The target is an XRE family transcriptional regulator from Micromonosporaceae.

Target sequence: MNTADTIRWRQLRLARGWEPVQMVGRMKILADRDGITLPQVWFLLRLVFLWENHREPVPAVYNGLLHRVFDTYVSTVSHP

Starting antibody Fv, numbered sequentially along each chain: VH: DVQLKQSGPGLVQPSQSLSITCTVSGFSLTSYDIHWVRQSPGKGLEWLGVIRLDGSTYYNAAFISRLTISKDNSKSQVFFKMNSLQANDTGIYYCGRVYQFTGIHYWGQGTSVTVSS VL: DIQMTQTTSSLSASLGDRVTISCRASQDLYGLLNWYQQKPDGTVKLLIYYTSRLQSGVPSRFSGSGSGTDYSLTISNLEQEDIATYFCQQNLQIARTFGGGTKLEIK

In silico complex, binder last:
Amino acid sequence: MNTADTIRWRQLRLARGWEPVQMVGRMKILADRDGITLPQVWFLLRLVFLWENHREPVPAVYNGLLHRVFDTYVSTVSHP
Amino acid sequence: DVQLKQSGPGLVQPSQSLSITCTVSGFSLTSYDIHWVRQSPGKGLEWLGVIRLDGSTYYNAAFISRLTISKDNSKSQVFFKMNSLQANDTGIYYCGRVYQFTGIHYWGQGTSVTVSS
Amino acid sequence: DIQMTQTTSSLSASLGDRVTISCRASQDLYGLLNWYQQKPDGTVKLLIYYTSRLQSGVPSRFSGSGSGTDYSLTISNLEQEDIATYFCQQNLQIARTFGGGTKLEIK
Repeated sequence: MNTADTIRWRQLRLARGWEPVQMVGRMKILADRDGITLPQVWFLLRLVFLWENHREPVPAVYNGLLHRVFDTYVSTVSHP
Repeated sequence: DVQLKQSGPGLVQPSQSLSITCTVSGFSLTSYDIHWVRQSPGKGLEWLGVIRLDGSTYYNAAFISRLTISKDNSKSQVFFKMNSLQANDTGIYYCGRVYQFTGIHYWGQGTSVTVSS
Repeated sequence: DIQMTQTTSSLSASLGDRVTISCRASQDLYGLLNWYQQKPDGTVKLLIYYTSRLQSGVPSRFSGSGSGTDYSLTISNLEQEDIATYFCQQNLQIARTFGGGTKLEIK
């Protein structure tokens, strides 16, 4: 098992009190700000299930969005 | 089969407390969140809060000062308590469970609550 | 909080009619919009989730559409059992909010 690819997205989501739908909503908000079109909600929810259960790795574009959703890349940097 | 059964008489005096027990069957409270929703003539449907599988809660900000949701996993019971009821709290109160990632699909039968002014 | 508006509070139609119920949100919901049916006896059930997906057991005459802030529920062949109040609900925030409801009556 590759631990470098296994961020505990489910734990981070649960710490926010989110169901997967709120996590998908936050991804869509951030993607919209960047001009990125994401798939429809039900497809993203399927992907979240696969990622949280370690069935598929998180592709780069979604990994970037998830890090921004949970502020994991910028945990050492404050936004003004 | 998934069921949510609600108990509690619905007549409450002003400024008293409302207590409702939601007893679940067909699933474990350690695996699913339980949501609370009410329907009132003045405000329609309102989401009140949730108790999560781990026992943590999240409340509608308008009710947080007077609402407590708790549970007993071993008895399959969720307890709803709201203090300081007024006439505009009259309505039907529901417990419910989400189906997969969709919405509240399984609903209790509702508890009709009347607050005399 | 996100406010949900159903400007039509009550609507009358005939059996067999096609009926459309509208819902507007105070901000973009990104498709995170559900529809619920409440029968006169108080029974509530989920009809449509995420704009357009039918919940299991819901007749195919129900459909949902919309994007951004504007959403619709359509009943394509109104039946007697469809007498109910219909509510939209945003699922973007943990604290859900519902529209005020549209009561559907059959002439």

Every structure and binding effect described here is predicted by computation, and none is measured.

## Mutant 1: light 30 and 92

Light Y30R and L92I are predicted to destabilize the complex greatly, so the starting design remains the baseline. There, light Tyr30 lies against target Lys28, Ile29 and Asp32 and hydrogen-bonds to that aspartate, while light Leu92 rests on target Gly25 and Ile29. The mutant cannot be placed reliably. Losing the ring or moving the aliphatic branch point may spoil the fit to this helix.

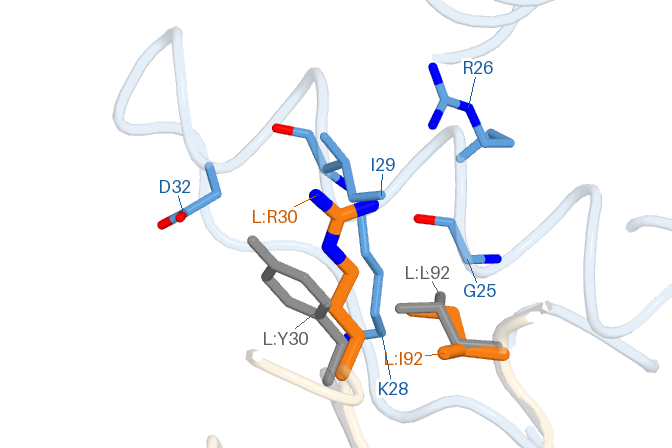
Light Y30R and L92I overlaid on the baseline pose, with old side chains in gray, new ones in orange, and target Gly25, Arg26, Lys28, Ile29 and Asp32 in blue. Dashes in these pictures mark polar contacts in a single prediction; the discussion ignores those that don't recur across predictions.

## Mutant 2: heavy 98 and light 92

With heavy V98R and light L92Y, predicted affinity falls sharply. Heavy Val98 only grazes target Glu19 in the baseline, whereas light Leu92 sits against target Gly25 and Ile29. Both replacements are larger and could crowd the interface, but without a dependable pose the cause stays open.

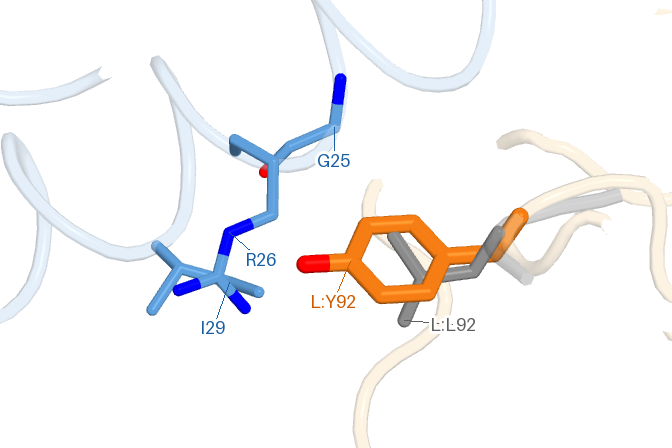
Light L92Y overlaid on the baseline pose, beside target Gly25, Arg26 and Ile29.

## Mutant 3: light 50 and 93

The mutant with light Y50F and Q93E is predicted to bind more tightly and becomes the baseline. Light Phe50 keeps the tyrosine's contacts with target Val21, Val41 and Leu45 and adds target Trp42, a nonpolar patch suited to an aromatic ring. Light Glu93, like the glutamine, only brushes target Gln22. Heavy Tyr58 and light Ile94 also settle against target Gly17. Either substitution could account for the gain.

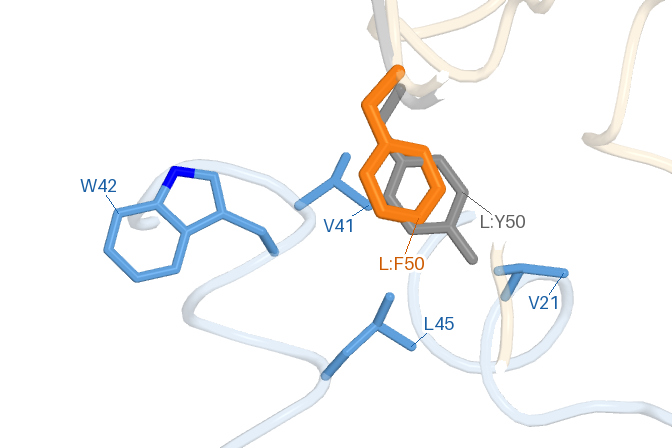
Light Y50F with target Val21, Val41, Trp42 and Leu45.

## Mutant 4: heavy 58 and light 30

Predicted binding is greatly reduced by heavy Y58F and light Y30W. In the baseline, heavy Tyr58 contacts target Gly17, and light Tyr30 hydrogen-bonds to target Asp32. Both hydroxyls are removed, and the wider indole may fit poorly beside target Lys28 and Ile29, although the mutant's placement is too uncertain to confirm this.

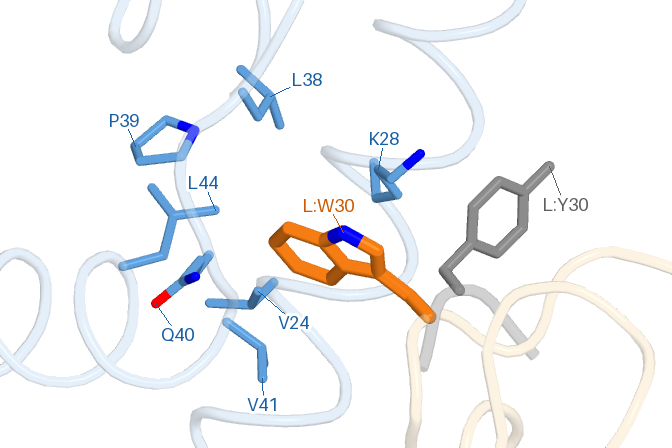
Light Y30W with nearby target residues, including Val24, Lys28, Leu38 and Val41.

## Mutant 5: heavy 31 and 102

Heavy S31D with T102N is expected to give a much weaker binder. Neither heavy Ser31 nor heavy Thr102 touches the target consistently in the baseline, and the mutant has no trustworthy pose. The contacts do not explain this loss.

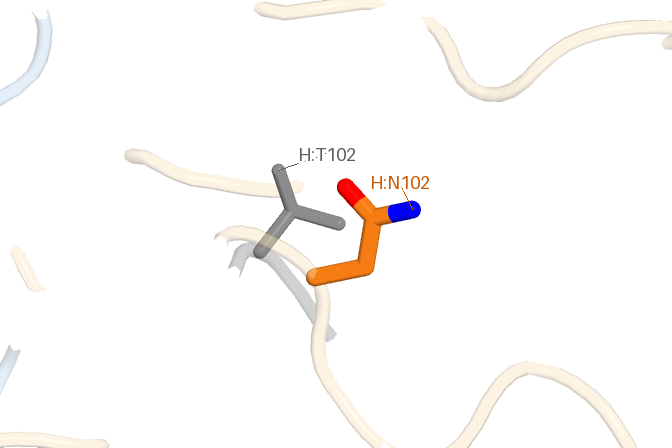
Heavy T102N, with no target residue close enough to draw.

## Mutant 6: heavy 99 and light 31

Heavy Y99G and light G31K lower predicted affinity. Neither position makes a lasting contact with the target before or after substitution. Adding or removing glycine changes the shapes a loop can adopt, so an indirect effect is possible.

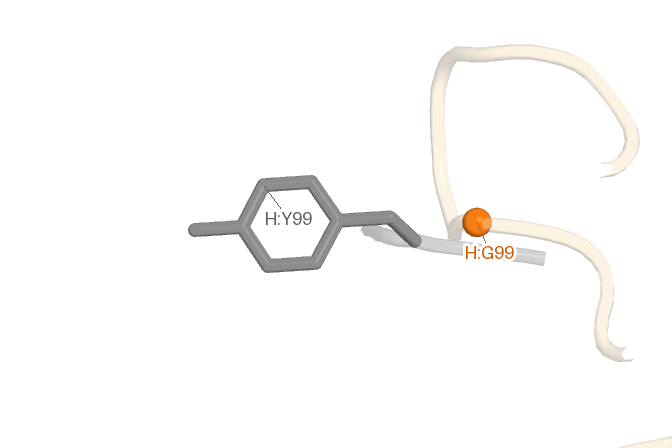
Heavy Y99G, with the baseline overlaid on the mutant's pose and no target residue near enough to show.

## Mutant 7: heavy 101, light 53 and 96

Together, heavy F101T, light R53A and light R96T are predicted to destabilize the complex severely. In the baseline, heavy Phe101 covers target Pro20 and Leu45, light Arg53 leans on target Trp42, and light Arg96 forms a salt bridge with target Glu19. No reliable pose emerges for the mutant, whose shorter side chains probably give up both packing and charge pairing.

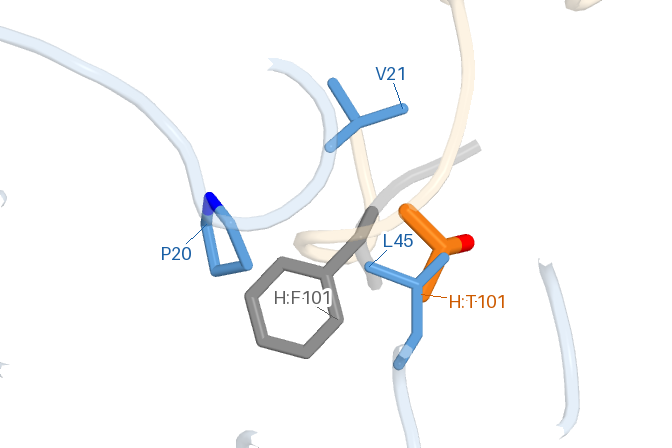
Heavy F101T with target Pro20, Val21 and Leu45.

## Mutant 8: heavy 99 and light 30

With heavy Y99G and light Y30G, predicted affinity rises sharply, and both enter the baseline. Heavy position 99 still has no regular contact with the target. Light Gly30 gives up the tyrosine's packing and its hydrogen bond to target Asp32, and now only skims the surface.

Nearby, light Asp28 gains contact with target Ile29 and light Leu32 with target Gly25. The backbone of light Leu92 gains a hydrogen bond to target Arg26, while that of light Asn91 loses one to target Gln22. Removing the light-chain ring may let its neighbors seat more closely on the helix, though neither substitution is tested alone.

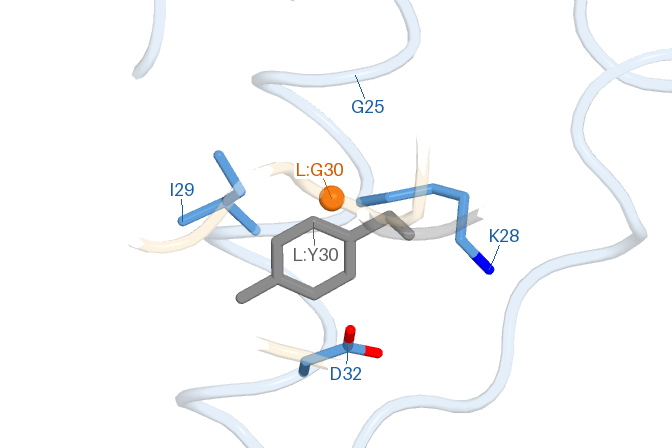
Light Y30G with target Gly25, Lys28, Ile29 and Asp32.

## Mutant 9: heavy 52 and 101, light 94

The combination of heavy R52K, heavy F101L and light I94L is predicted to bind more weakly. Heavy Lys52 keeps the hydrogen bond to the target Gly17 backbone but lacks arginine's salt bridge with target Glu19. Heavy Leu101 meets target Leu45, whereas the ring covered target Glu19, Pro20 and Val21. Light Leu94 trades target Trp18 for Val77. A new salt bridge between light Glu93 and target Arg26 apparently does not compensate.

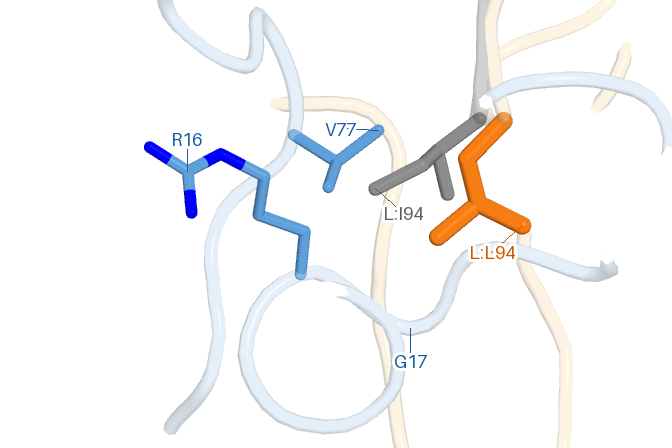
Light I94L with target Arg16, Gly17 and Val77, the baseline overlaid on the mutant's pose.

## Mutant 10: light 29 and 94

Light L29I and I94F greatly reduce predicted binding. Light position 29 stays in marginal contact with target Ile29. Light Ile94 nestles against target Gly17 and Trp18, but phenylalanine only brushes this loop, suggesting that the rigid ring fits it poorly. Heavy Phe101 also loses target Pro20, and light Leu32 loses target Val41.

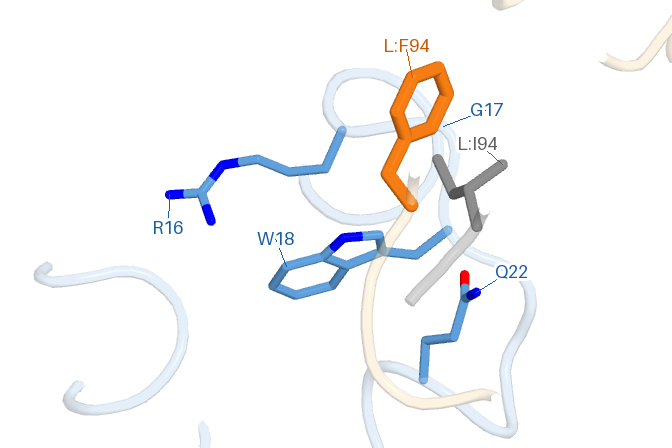
Light I94F with target Arg16, Gly17, Trp18 and Gln22.

## Mutant 11: light 29, 30 and 91

Light L29I, G30A and N91A are expected to make a weaker binder. Light Ile29 drifts out of contact, light Ala30 presses on target Gly25 and Ile29, and the light Ala91 backbone hydrogen-bonds to target Gln22. The pose shifts, and light Leu32 leaves target Gly25 and Val41. Even a methyl group at light position 30 may act as a wedge, but its effect is not isolated.

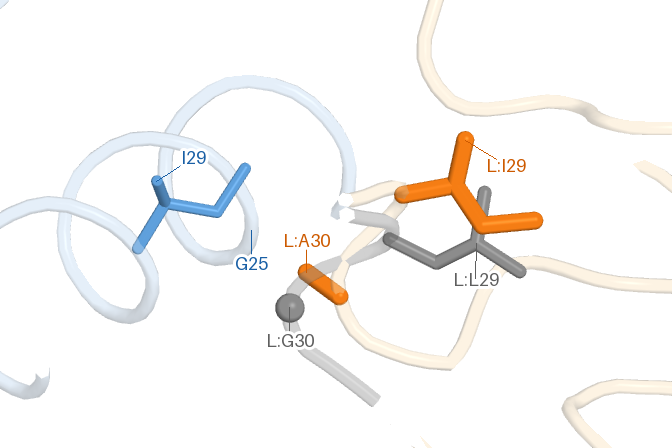
Light G30A and L29I with target Gly25 and Ile29.

## Mutant 12: light 92 and 96

With light L92F and R96D, predicted affinity falls. Light Phe92 retains leucine's contacts with target Arg26 and Ile29, including the backbone hydrogen bond, but loses target Gly25. Light Asp96 has no stable contact, whereas arginine paired with target Glu19. Reversing the charge opposite that glutamate plausibly contributes, as may the packing lost at target Gly17, Pro20 and Val41.

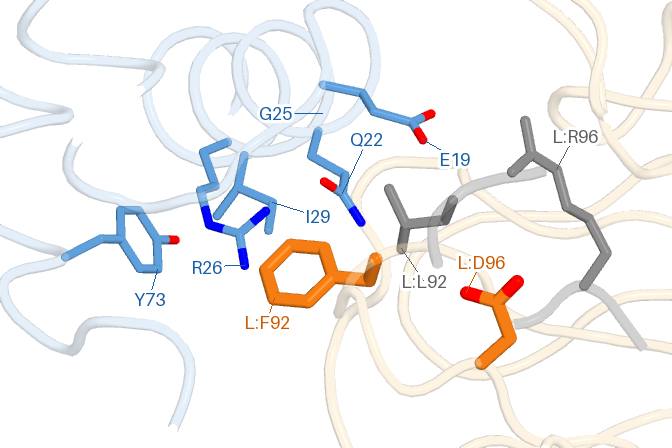
Light L92F and R96D with target residues including Glu19, Gly25, Arg26 and Ile29.

## Mutant 13: heavy 52, light 29 and 53

Heavy R52H, light L29F and light R53A leave predicted binding about unchanged and are not carried forward. Heavy His52 loses arginine's bonds to target Gly17 and Glu19, and light Phe29 only grazes target Ile29, as leucine did. Light Ala53 no longer reaches target Trp42, but heavy Phe101, heavy Thr102 and light Tyr49 now gather on that ring. This new packing may offset the losses.

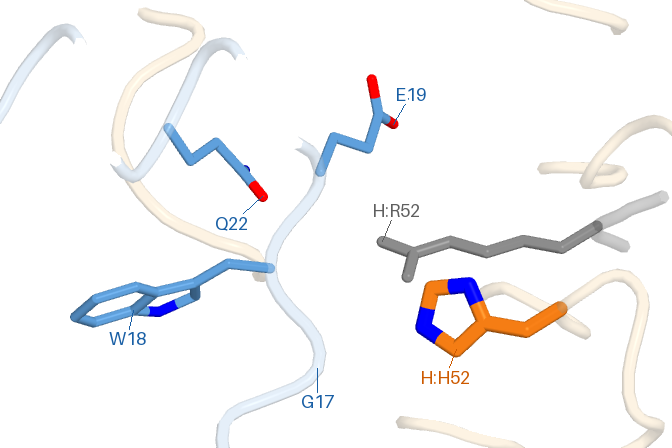
Heavy R52H with target Gly17, Trp18, Glu19 and Gln22.

## Mutant 14: heavy 33 and 56

After heavy D33N and S56T, predicted affinity is about the same, and the baseline stays. Heavy Asp33 sits near the like charge of target Glu19, and asparagine replaces that pairing with a hydrogen bond. Heavy position 56 has no consistent contact either way. The chemistry looks favorable, so the contacts leave the lack of a gain unexplained.

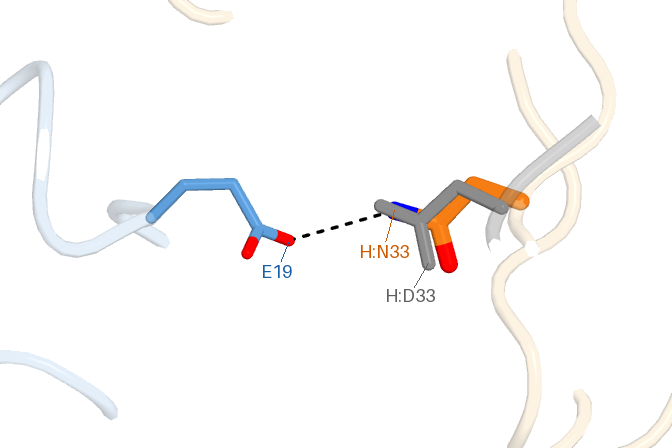
Heavy D33N with target Glu19.

## Mutant 15: light 50 and 94

Light F50E and I94S are predicted to destabilize the complex. Light Phe50 spans target Val21, Val41, Trp42 and Leu45, of which glutamate keeps only Val41. A carboxylate is probably a poor match for this greasy patch. Light Ser94 exchanges packing against target Gly17 and Trp18 for a hydrogen bond to that glycine's backbone. Heavy Arg52 also loses its salt bridge with target Glu19.

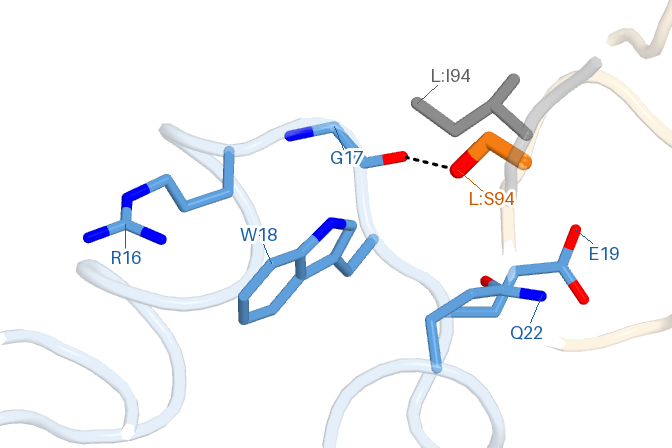
Light I94S with target Arg16, Gly17, Trp18, Glu19 and Gln22.

## Mutant 16: heavy 56, light 50 and 91

Heavy S56T, light F50Y and light N91S are predicted to stabilize the complex, and this mutant becomes the baseline. Heavy Thr56 makes no regular contact. The restored light Tyr50 keeps target Val21 and Val41 but releases target Trp42 and Leu45. Light Ser91 hydrogen-bonds through its backbone to target Gln22, which the asparagine only brushed.

Heavy Thr102 now rests on target Glu19 and Gln22, and heavy Phe101 gains target Val41 while losing target Pro20. Light Leu32 loses target Gly25 and Val41. The gain may come from this repacking, and cannot be assigned to one substitution.

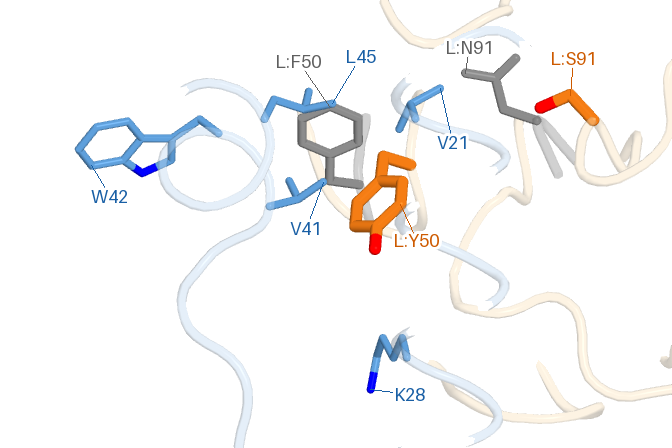
Light F50Y and N91S with target Val21, Lys28, Val41, Trp42 and Leu45.

## Mutant 17: heavy 52 and 101

With heavy R52Q and F101R, the antibody is predicted to bind more weakly. Heavy Gln52 keeps the hydrogen bond to the target Gly17 backbone but cannot form the salt bridge with target Glu19. Heavy Arg101 leaves target Val21, Val41 and Leu45, probably because a charged group is ill suited to the surface phenylalanine covered. The pose shifts, and heavy Thr102 loses target Gln22.

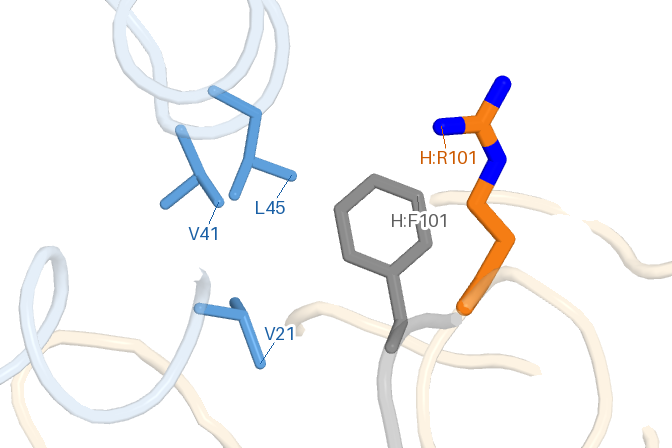
Heavy F101R with target Val21, Val41 and Leu45.

## What the predictions favor

Mutant 16 is the best design overall, with a confidently modelled interface and much higher predicted affinity than the start. It carries heavy S56T and Y99G and light Y30G, N91S and Q93E.

Final sequence: VH: DVQLKQSGPGLVQPSQSLSITCTVSGFSLTSYDIHWVRQSPGKGLEWLGVIRLDGTTYYNAAFISRLTISKDNSKSQVFFKMNSLQANDTGIYYCGRVGQFTGIHYWGQGTSVTVSS VL: DIQMTQTTSSLSASLGDRVTISCRASQDLGGLLNWYQQKPDGTVKLLIYYTSRLQSGVPSRFSGSGSGTDYSLTISNLEQEDIATYFCQQSLEIARTFGGGTKLEIK

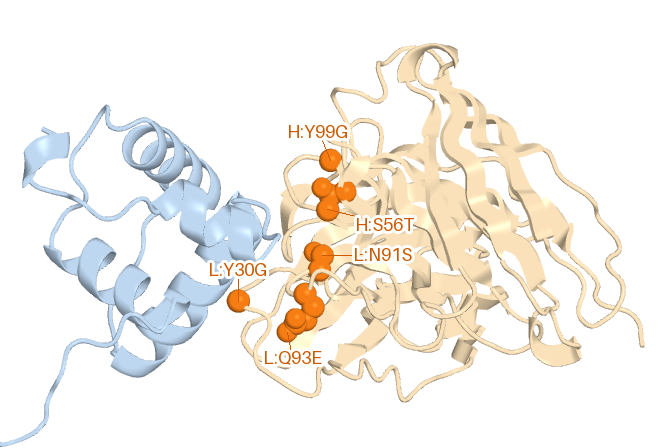
The whole final complex, with the target in pale blue, the binder in pale orange and side chains that differ from the start as orange spheres.

The predictions favor aromatic rings at heavy 101 and light 50, facing the nonpolar patch around target Val21, Val41 and Leu45. Either tyrosine or phenylalanine serves at light 50. At the target's Gly17 to Glu19 loop, they favor isoleucine at light 94 and arginine at heavy 52, although histidine is tolerated there in a mutant with new packing elsewhere.

Along the target helix from Gln22 to Ile29, the favored arrangement has glycine at light 30, leucine at light 32 and 92, and threonine at heavy 102. The backbone of light 91 to 93 hydrogen-bonds to target Gln22 and Arg26, and light Glu93 pairs with that arginine.

Because the substitutions come in groups, these preferences are inferences. On that footing, the predictions argue against charges facing the nonpolar patch, bulk at light 30, rings at light 92 or 94, and replacing light Arg96 with a short or acidic side chain.